Q: What are the two sequences?

A: The target is the bacterial nitrogen fixation protein FixT: MKIILSKSNDTYSVYVPKKDLEESVVDIAPEGGFGGTFTLANGWQLYIEPMDEEPRLPKTLDAKKL

The starting binder is a nanobody, numbered sequentially along its chain: QVQLQESGGGLVQAGGSLRLSCAASGSISNIKVNGWYRQAPGKLRELVAAITRRGRLIYADSVKGRFTISRDNAKNTVYLQMNSLKAEDTAVYYCNAIAIFGDDEEEYWGQGTQVTVSS

In silico complex, binder last:
């Protein structure tokens, strides 16, 4: 599913168009340079395919809800 | 199906302003977010601004305070007001929409409009 990943004041947030949902990222289990498992404040876990480095944010990414 | 058409690009002096328009047609009630992206030569396409169905606004840090995204639902048109333009804003600007059809997620793009900022 598509998400918009944003960063402000060293914190990440996610917007999920499919659910019209915005949540803060409260934990990251990193894989690669950037990506892996992102835990949202509502308890959701999203998997983002690892990449070499953090992309310029905000960015629309594909994520899988675990 | 959603169709998007941009207009309003052109040549402008640094410090000037432009307003881009993105007219949407087709299955517009399924759109959940509208966005503006830009791509300069030799660079990756980047998200500039987005507006959600509920009116949440998202901006790239490089344009905050200078650019404003808005939507006129009566005209099915999304705008990007660009003020205090800089040479680094020179790019092709694309409008974008993400629409949801049941479980299907569809992304749509306009053809792009060139913005050139001269010093």
């Amino acid at each position: 599913m598509k998400i918009i990943l944003s960063k402000s004041n060293d914190t990440y947030s996610v917007y999920v168009p499919k659910k019209d949902l915005e949540e803060s990222v409260v934990d990251i289990a990193p894989e690669g340079g950037f990506g892996g498992t992102f835990t949202l404040a509502n308890g959701w876990q999203l998997y983002i395919e690892p990449m070499d480095e953090e992309p310029r944010l905000p960015k629309t990414l594909d994520a899988k809800k675990l | 199906q959603v169709q998007l058409q941009e207009s309003g690009g052109g040549l402008v002096q640094a410090g000037g302003s432009l307003r881009l328009s993105c007219a949407a047609s087709g299955s517009i009630s399924n759109i959940k977010v509208n966005g503006w992206y830009r791509q300069a030569p030799g660079k990756l396409r980047e998200l500039v601004a987005a507006i959600t169905r509920r009116g949440r606004l998202i901006y790239a840090d490089s344009v905050k305070g200078r650019f404003t995204i808005s939507r006129d639902n009566a005209k099915n048109t999304v705008y990007l007001q660009m003020n205090s333009l800089k040479a680094e804003d020179t790019a092709v600007y694309y409008c974008n929409a993400i629409a949801i059809f049941g479980d299907d997620e569809e992304e749509y793009w306009g053809q792009g409009t060139q913005v050139t900022v001269s010093s």

Q: Where does it sit?

A: It covers FixT's strand residues Met1, Lys2, Ile4, Tyr15, Asp20, Glu22 and Thr60, helical Pro17 and Lys18, and loop residues Arg56 and Pro58, using all three CDR loops and some framework. Structures and binding changes alike come from a model's assessment of each variant, not from measurement.

Q: Each round mutates the current lead, the best design so far. What does Arg54Lys do in CDR2?

A: The prediction is about level, so the starting design stays. Arginine forms a salt bridge with FixT's Asp20, while lysine only rests against it. That bridge seems dispensable here.

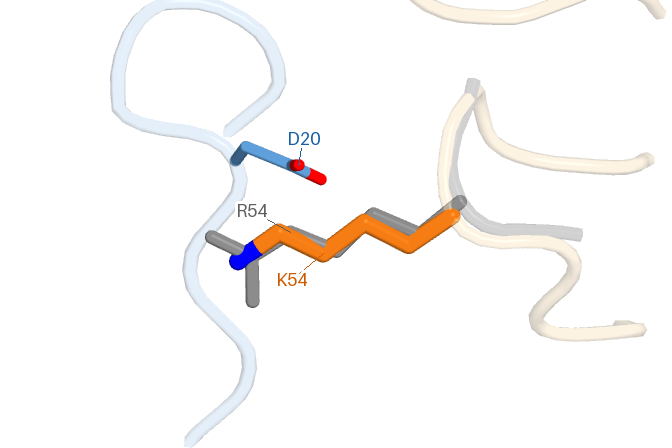
Arg54Lys beside Asp20, with the old side chain gray, the new one orange and target residues blue. Here and below, any dashes link polar atoms that lie close in one sampled model; the text counts only contacts that most of the models share.

Q: And Ile98Pro, in CDR3?

A: It comes out far behind in the prediction. Isoleucine lies against FixT's Lys2 and Pro17; with proline, the binder cannot be placed reliably. Proline restricts the backbone and removes a hydrogen-bond donor, which may distort the loop's base.

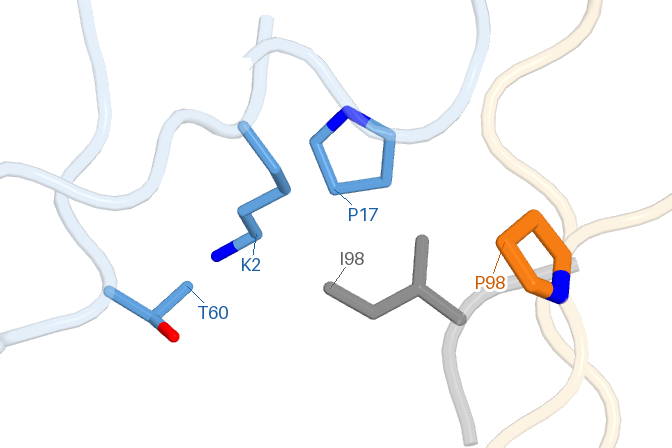
Ile98Pro with the target's Lys2, Pro17 and Thr60.

Q: What about Thr52Phe, Arg56Tyr and Ile98Leu together?

A: The trio falls far behind, with no trustworthy modelled complex. It changes the residues meeting FixT's Tyr15, Glu22, Lys2 and Pro17. Extra bulk at binder position 52 or lost charge at 56 could hurt, but no mutation can be singled out.

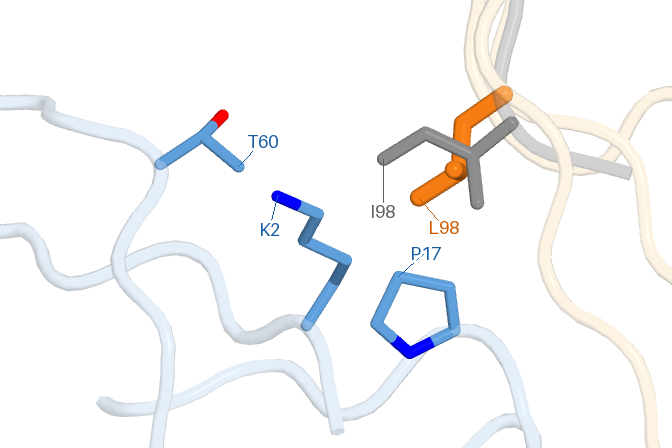
Ile98Leu near the target's Lys2, Pro17 and Thr60.

Q: How does Asn34Asp fare in CDR1?

A: It draws level in the prediction and is not kept. Neither side chain touches FixT consistently, so the added charge has no steady partner.

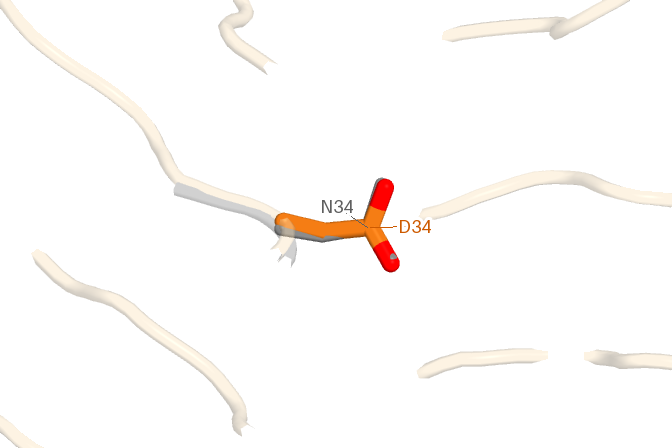
Asn34Asp, with no target residue close enough to draw.

Q: And Ile100Phe, in CDR3?

A: That comes out behind. Isoleucine packs against FixT's Lys18, whereas phenylalanine leaves the modelled placement uncertain. A broad, rigid ring may suit that spot less well than a compact branched chain.

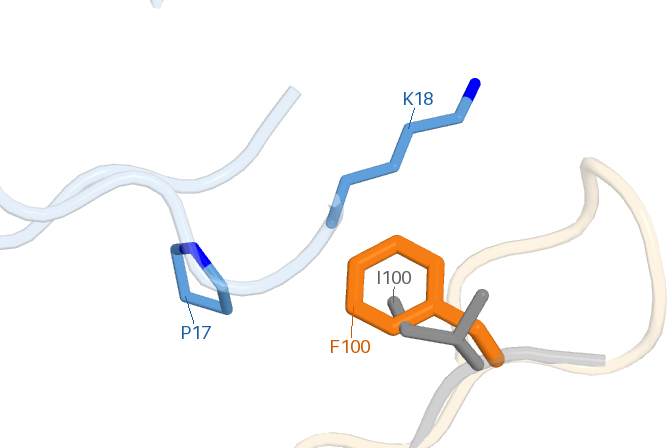
Ile100Phe beside the target's Pro17 and Lys18.

Q: What happens with Arg53Gly, Arg54Lys and Glu105Asp combined?

A: They come out ahead in the prediction, and all three enter the current lead. In CDR2, Arg53 has no steady contact, while glycine grazes FixT's Tyr15 and Asp20. Lys54 trades arginine's salt bridge for a hydrogen bond to that aspartate's backbone. In CDR3, Asp105 retains glutamate's packing on FixT's Met1 and Lys2 and its bond to the Lys2 backbone. CDR2 may settle closer, but the gain belongs to the set.

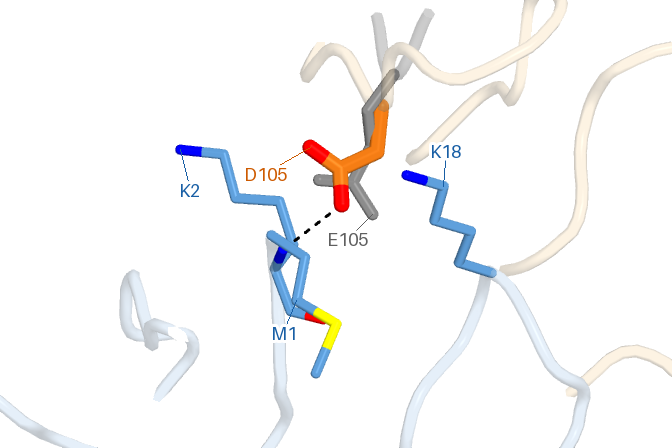
Glu105Asp with the target's Met1, Lys2 and Lys18.

Q: What does Lys32Arg do in CDR1?

A: The prediction puts it ahead, and it joins the current lead. Lysine simply leans on FixT's Pro17; arginine also hydrogen-bonds to that residue's backbone and reaches the target's Asp20. Its long chain and multiple donors plausibly outweigh the contact lost between binder Ile98 and target Lys2.

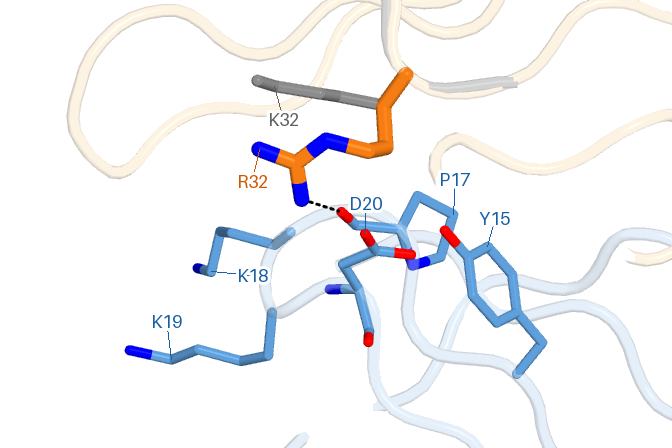
Lys32Arg among the target's Tyr15, Pro17, Lys18, Lys19 and Asp20.

Q: And Arg32Asn at the same position?

A: It comes out behind, so arginine stays. Asparagine keeps the bond to FixT's Pro17 backbone and adds one to its Tyr15, while binder Ile98 regains target Lys2. But it no longer reaches FixT's Asp20, suggesting that length and positive charge matter more than another hydrogen bond.

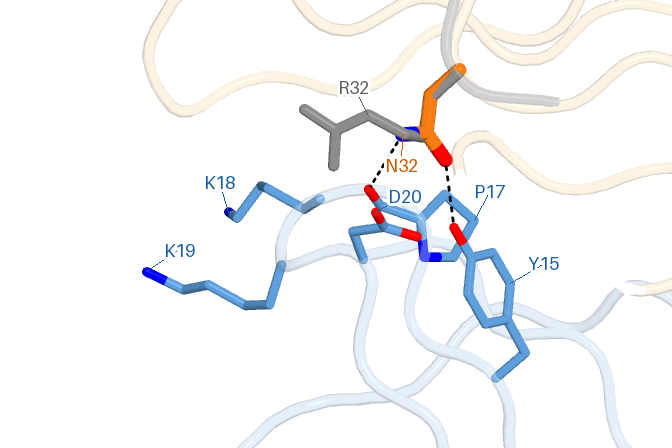
Arg32Asn with the target's Tyr15 and Pro17 through Asp20.

Q: How about Asp103Glu, in CDR3?

A: The prediction hardly moves, and aspartate stays. Both residues bond to FixT's Lys18 through their own backbone, which probably makes side-chain length unimportant.

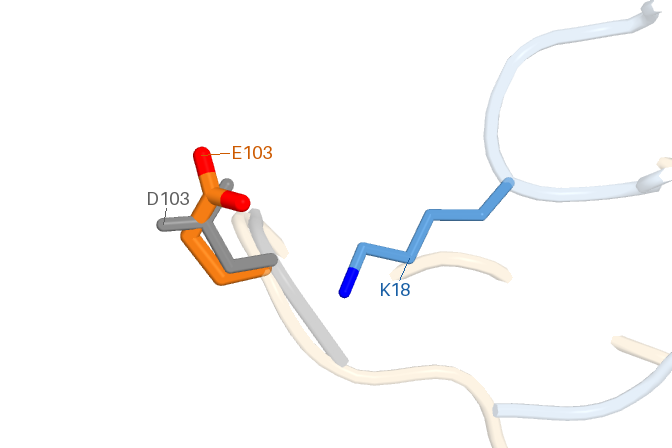
Asp103Glu beside the target's Lys18.

Q: What of Thr52Ser, Arg56Lys and Glu107Tyr?

A: Together they land far behind in the prediction. Ser52 still meets FixT's Tyr15, and Lys56 preserves the salt bridge to its Glu22. In CDR3, Tyr107 touches the target's Lys2 and Thr60 but cannot replace glutamate's salt bridge to Lys2. Binder Ile100 also loses target Pro17. The missing charge pair is a plausible cause, though it is not isolated.

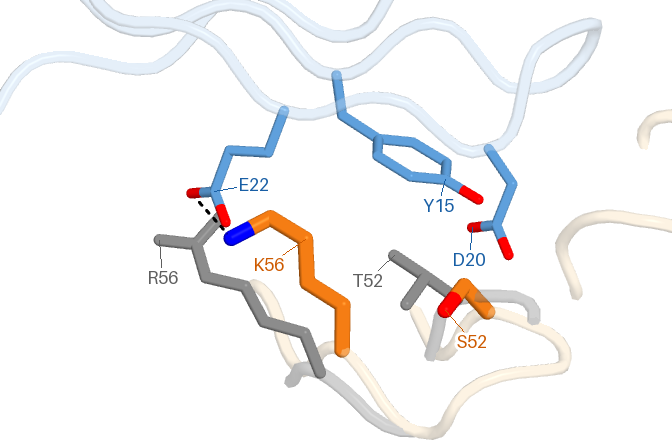
Arg56Lys and Thr52Ser with the target's Tyr15, Asp20 and Glu22.

Q: And Arg56Gln, Asp103Val and Asp105Tyr?

A: This set comes out far behind. Gln56 touches FixT's Glu22 without a salt bridge, and Val103 keeps the backbone bond to its Lys18. Tyr105 rests on the target's Lys2 but loses both the bond to its backbone and the contact with Met1. Removing these charges may weaken the electrostatic match, though their separate effects are unknown.

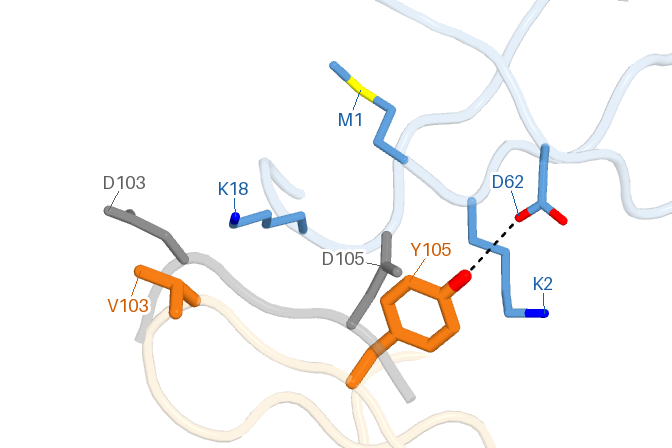
Asp105Tyr and Asp103Val with the target's Met1, Lys2, Lys18 and Asp62.

Q: What does Val33Ile do in CDR1?

A: It finishes behind the current lead in the prediction. Isoleucine keeps valine's contacts with FixT's Tyr15 and Pro17 and adds its Ile4, and other binder residues gain contacts too. Those contacts do not explain the setback.

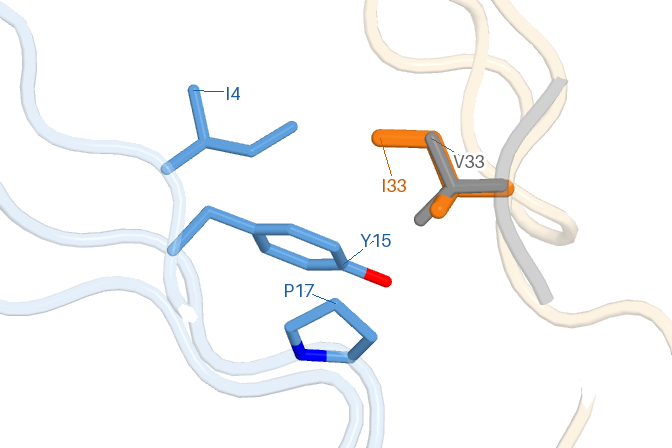
Val33Ile with the target's Ile4, Tyr15 and Pro17.

Q: And Ile98Thr, in CDR3?

A: Threonine comes out behind. Both residues touch FixT's Pro17, but a smaller, polar side chain presumably covers that nonpolar ring less well.

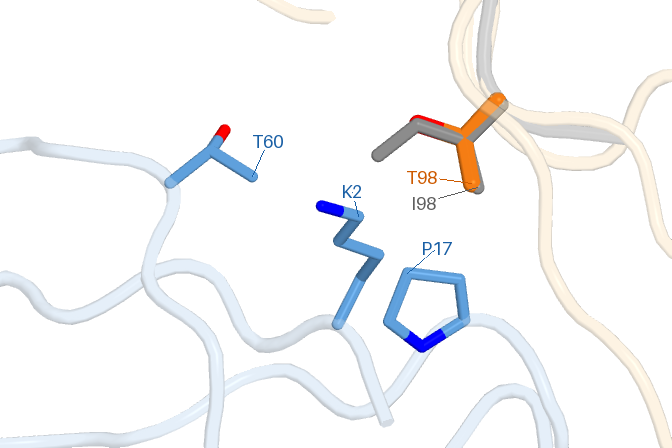
Ile98Thr near the target's Lys2, Pro17 and Thr60.

Q: What does Asn34Asp do on the current lead?

A: Here it comes out ahead in the prediction and is carried forward. Asparagine has no steady partner, while aspartate now forms a salt bridge with FixT's Lys2. The binder's framework Tyr37 also bonds to that lysine and packs on the target's Thr60, and binder Arg32 gains a bond to the target's Lys18 backbone. Binder Arg32 and Val33 give up packing on FixT's Pro17, and Val33 on its Tyr15 too. Since this mutation makes no difference in the starting design, the intervening changes probably let the aspartate reach the lysine.

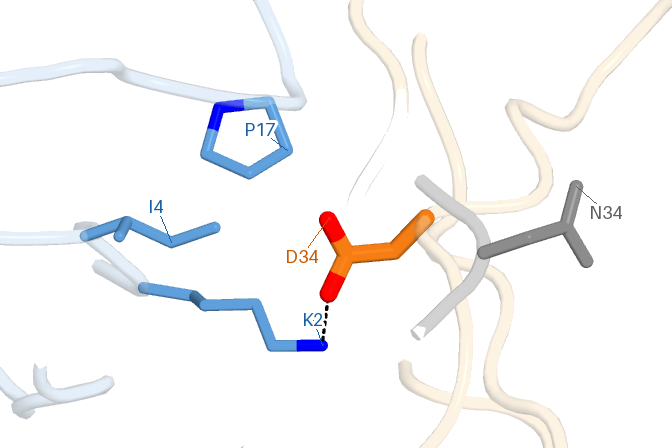
Asn34Asp with the target's Lys2, Ile4 and Pro17.

Q: How does Gly53Asn fare in CDR2?

A: The prediction leaves it far behind. Glycine's backbone now bonds to FixT's Tyr15 and Asp20. Asparagine keeps the Asp20 bond and packs there, but loses Tyr15, and binder Lys54 loses its own backbone bond to the target's Asp20. A side chain here may obstruct the loop's close approach.

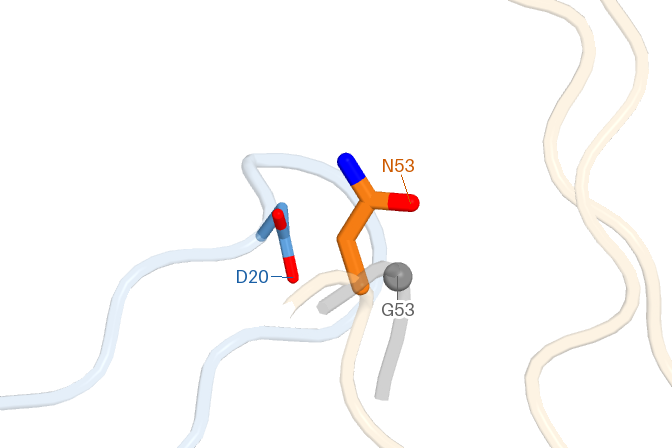
Gly53Asn beside the target's Asp20.

Q: And Ala99Leu, in CDR3?

A: It comes out far behind. Either residue bonds through its backbone to FixT's Lys18, so leucine adds no contact. Meanwhile binder Arg32 loses the target's Lys18 backbone, and binder Lys54 loses its salt bridge and backbone bond to target Asp20. The bulk may displace the neighbouring loops.

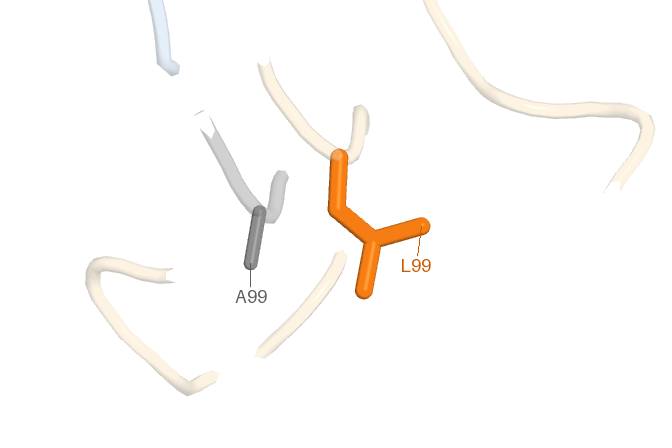
Ala99Leu, with no target residue near enough to draw.

Q: What about Arg32Phe, in CDR1?

A: Phenylalanine trails far behind in the prediction. Arginine bonds to the backbone of FixT's Pro17 and Lys18 and rests on its Asp20; the ring, lacking donors, only brushes Pro17. Binder Asp34 and Tyr37 also lose the target's Lys2. A salt bridge between binder Glu46 and target Arg56 appears, but apparently cannot compensate.

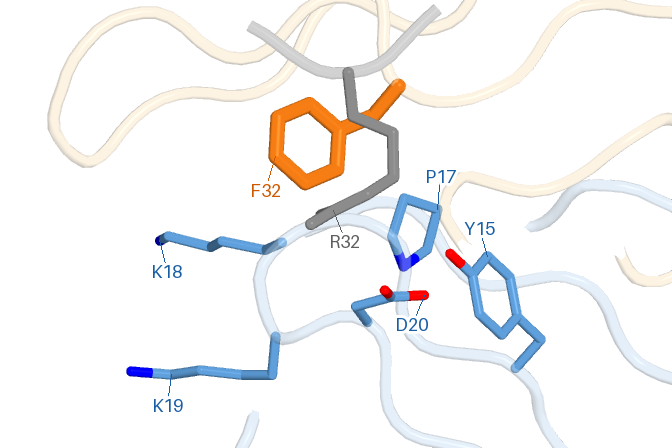
Arg32Phe with the target's Tyr15 and Pro17 through Asp20.

Q: Which design is best overall?

A: The one carrying Lys32Arg, Asn34Asp, Arg53Gly, Arg54Lys and Glu105Asp comes out far ahead of the start, with a confidently predicted interface: QVQLQESGGGLVQAGGSLRLSCAASGSISNIRVDGWYRQAPGKLRELVAAITGKGRLIYADSVKGRFTISRDNAKNTVYLQMNSLKAEDTAVYYCNAIAIFGDDDEEYWGQGTQVTVSS

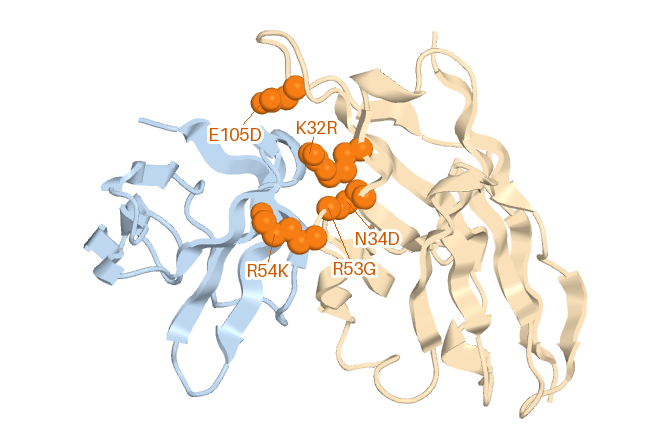
The final complex, with FixT pale blue, the nanobody pale orange and side chains that differ from the start as orange spheres.

Q: So what does FixT want from a binder?

A: The predictions favor acidic and polar partners around its Lys2: binder Asp34 and Glu107 form salt bridges, while Tyr37 and Asn96 add hydrogen bonds and Asp105 holds the neighbouring Met1 backbone. FixT's Asp20 and Glu22 pair with the binder's positive Lys54 and Arg56, although the support for binder positions 56, 105 and 107 comes only from contacts and combined mutations.

At binder position 32, the predictions favor arginine, which can bond to the target's Pro17 and Lys18 backbone while reaching Asp20. They prefer glycine at 53, alanine at 99, valine at 33 and isoleucine at 98 and 100. The binder's CDR3 backbone holds FixT's Lys18, and its Leu47, Thr52 and Ile58 cover the patch formed by the target's Ile4, Tyr15 and Pro58.

They disfavor extra bulk at binder positions 33, 53, 99 and 100, proline or threonine at 98, a short or aromatic side chain at 32, and combinations that strip away the charge pairs.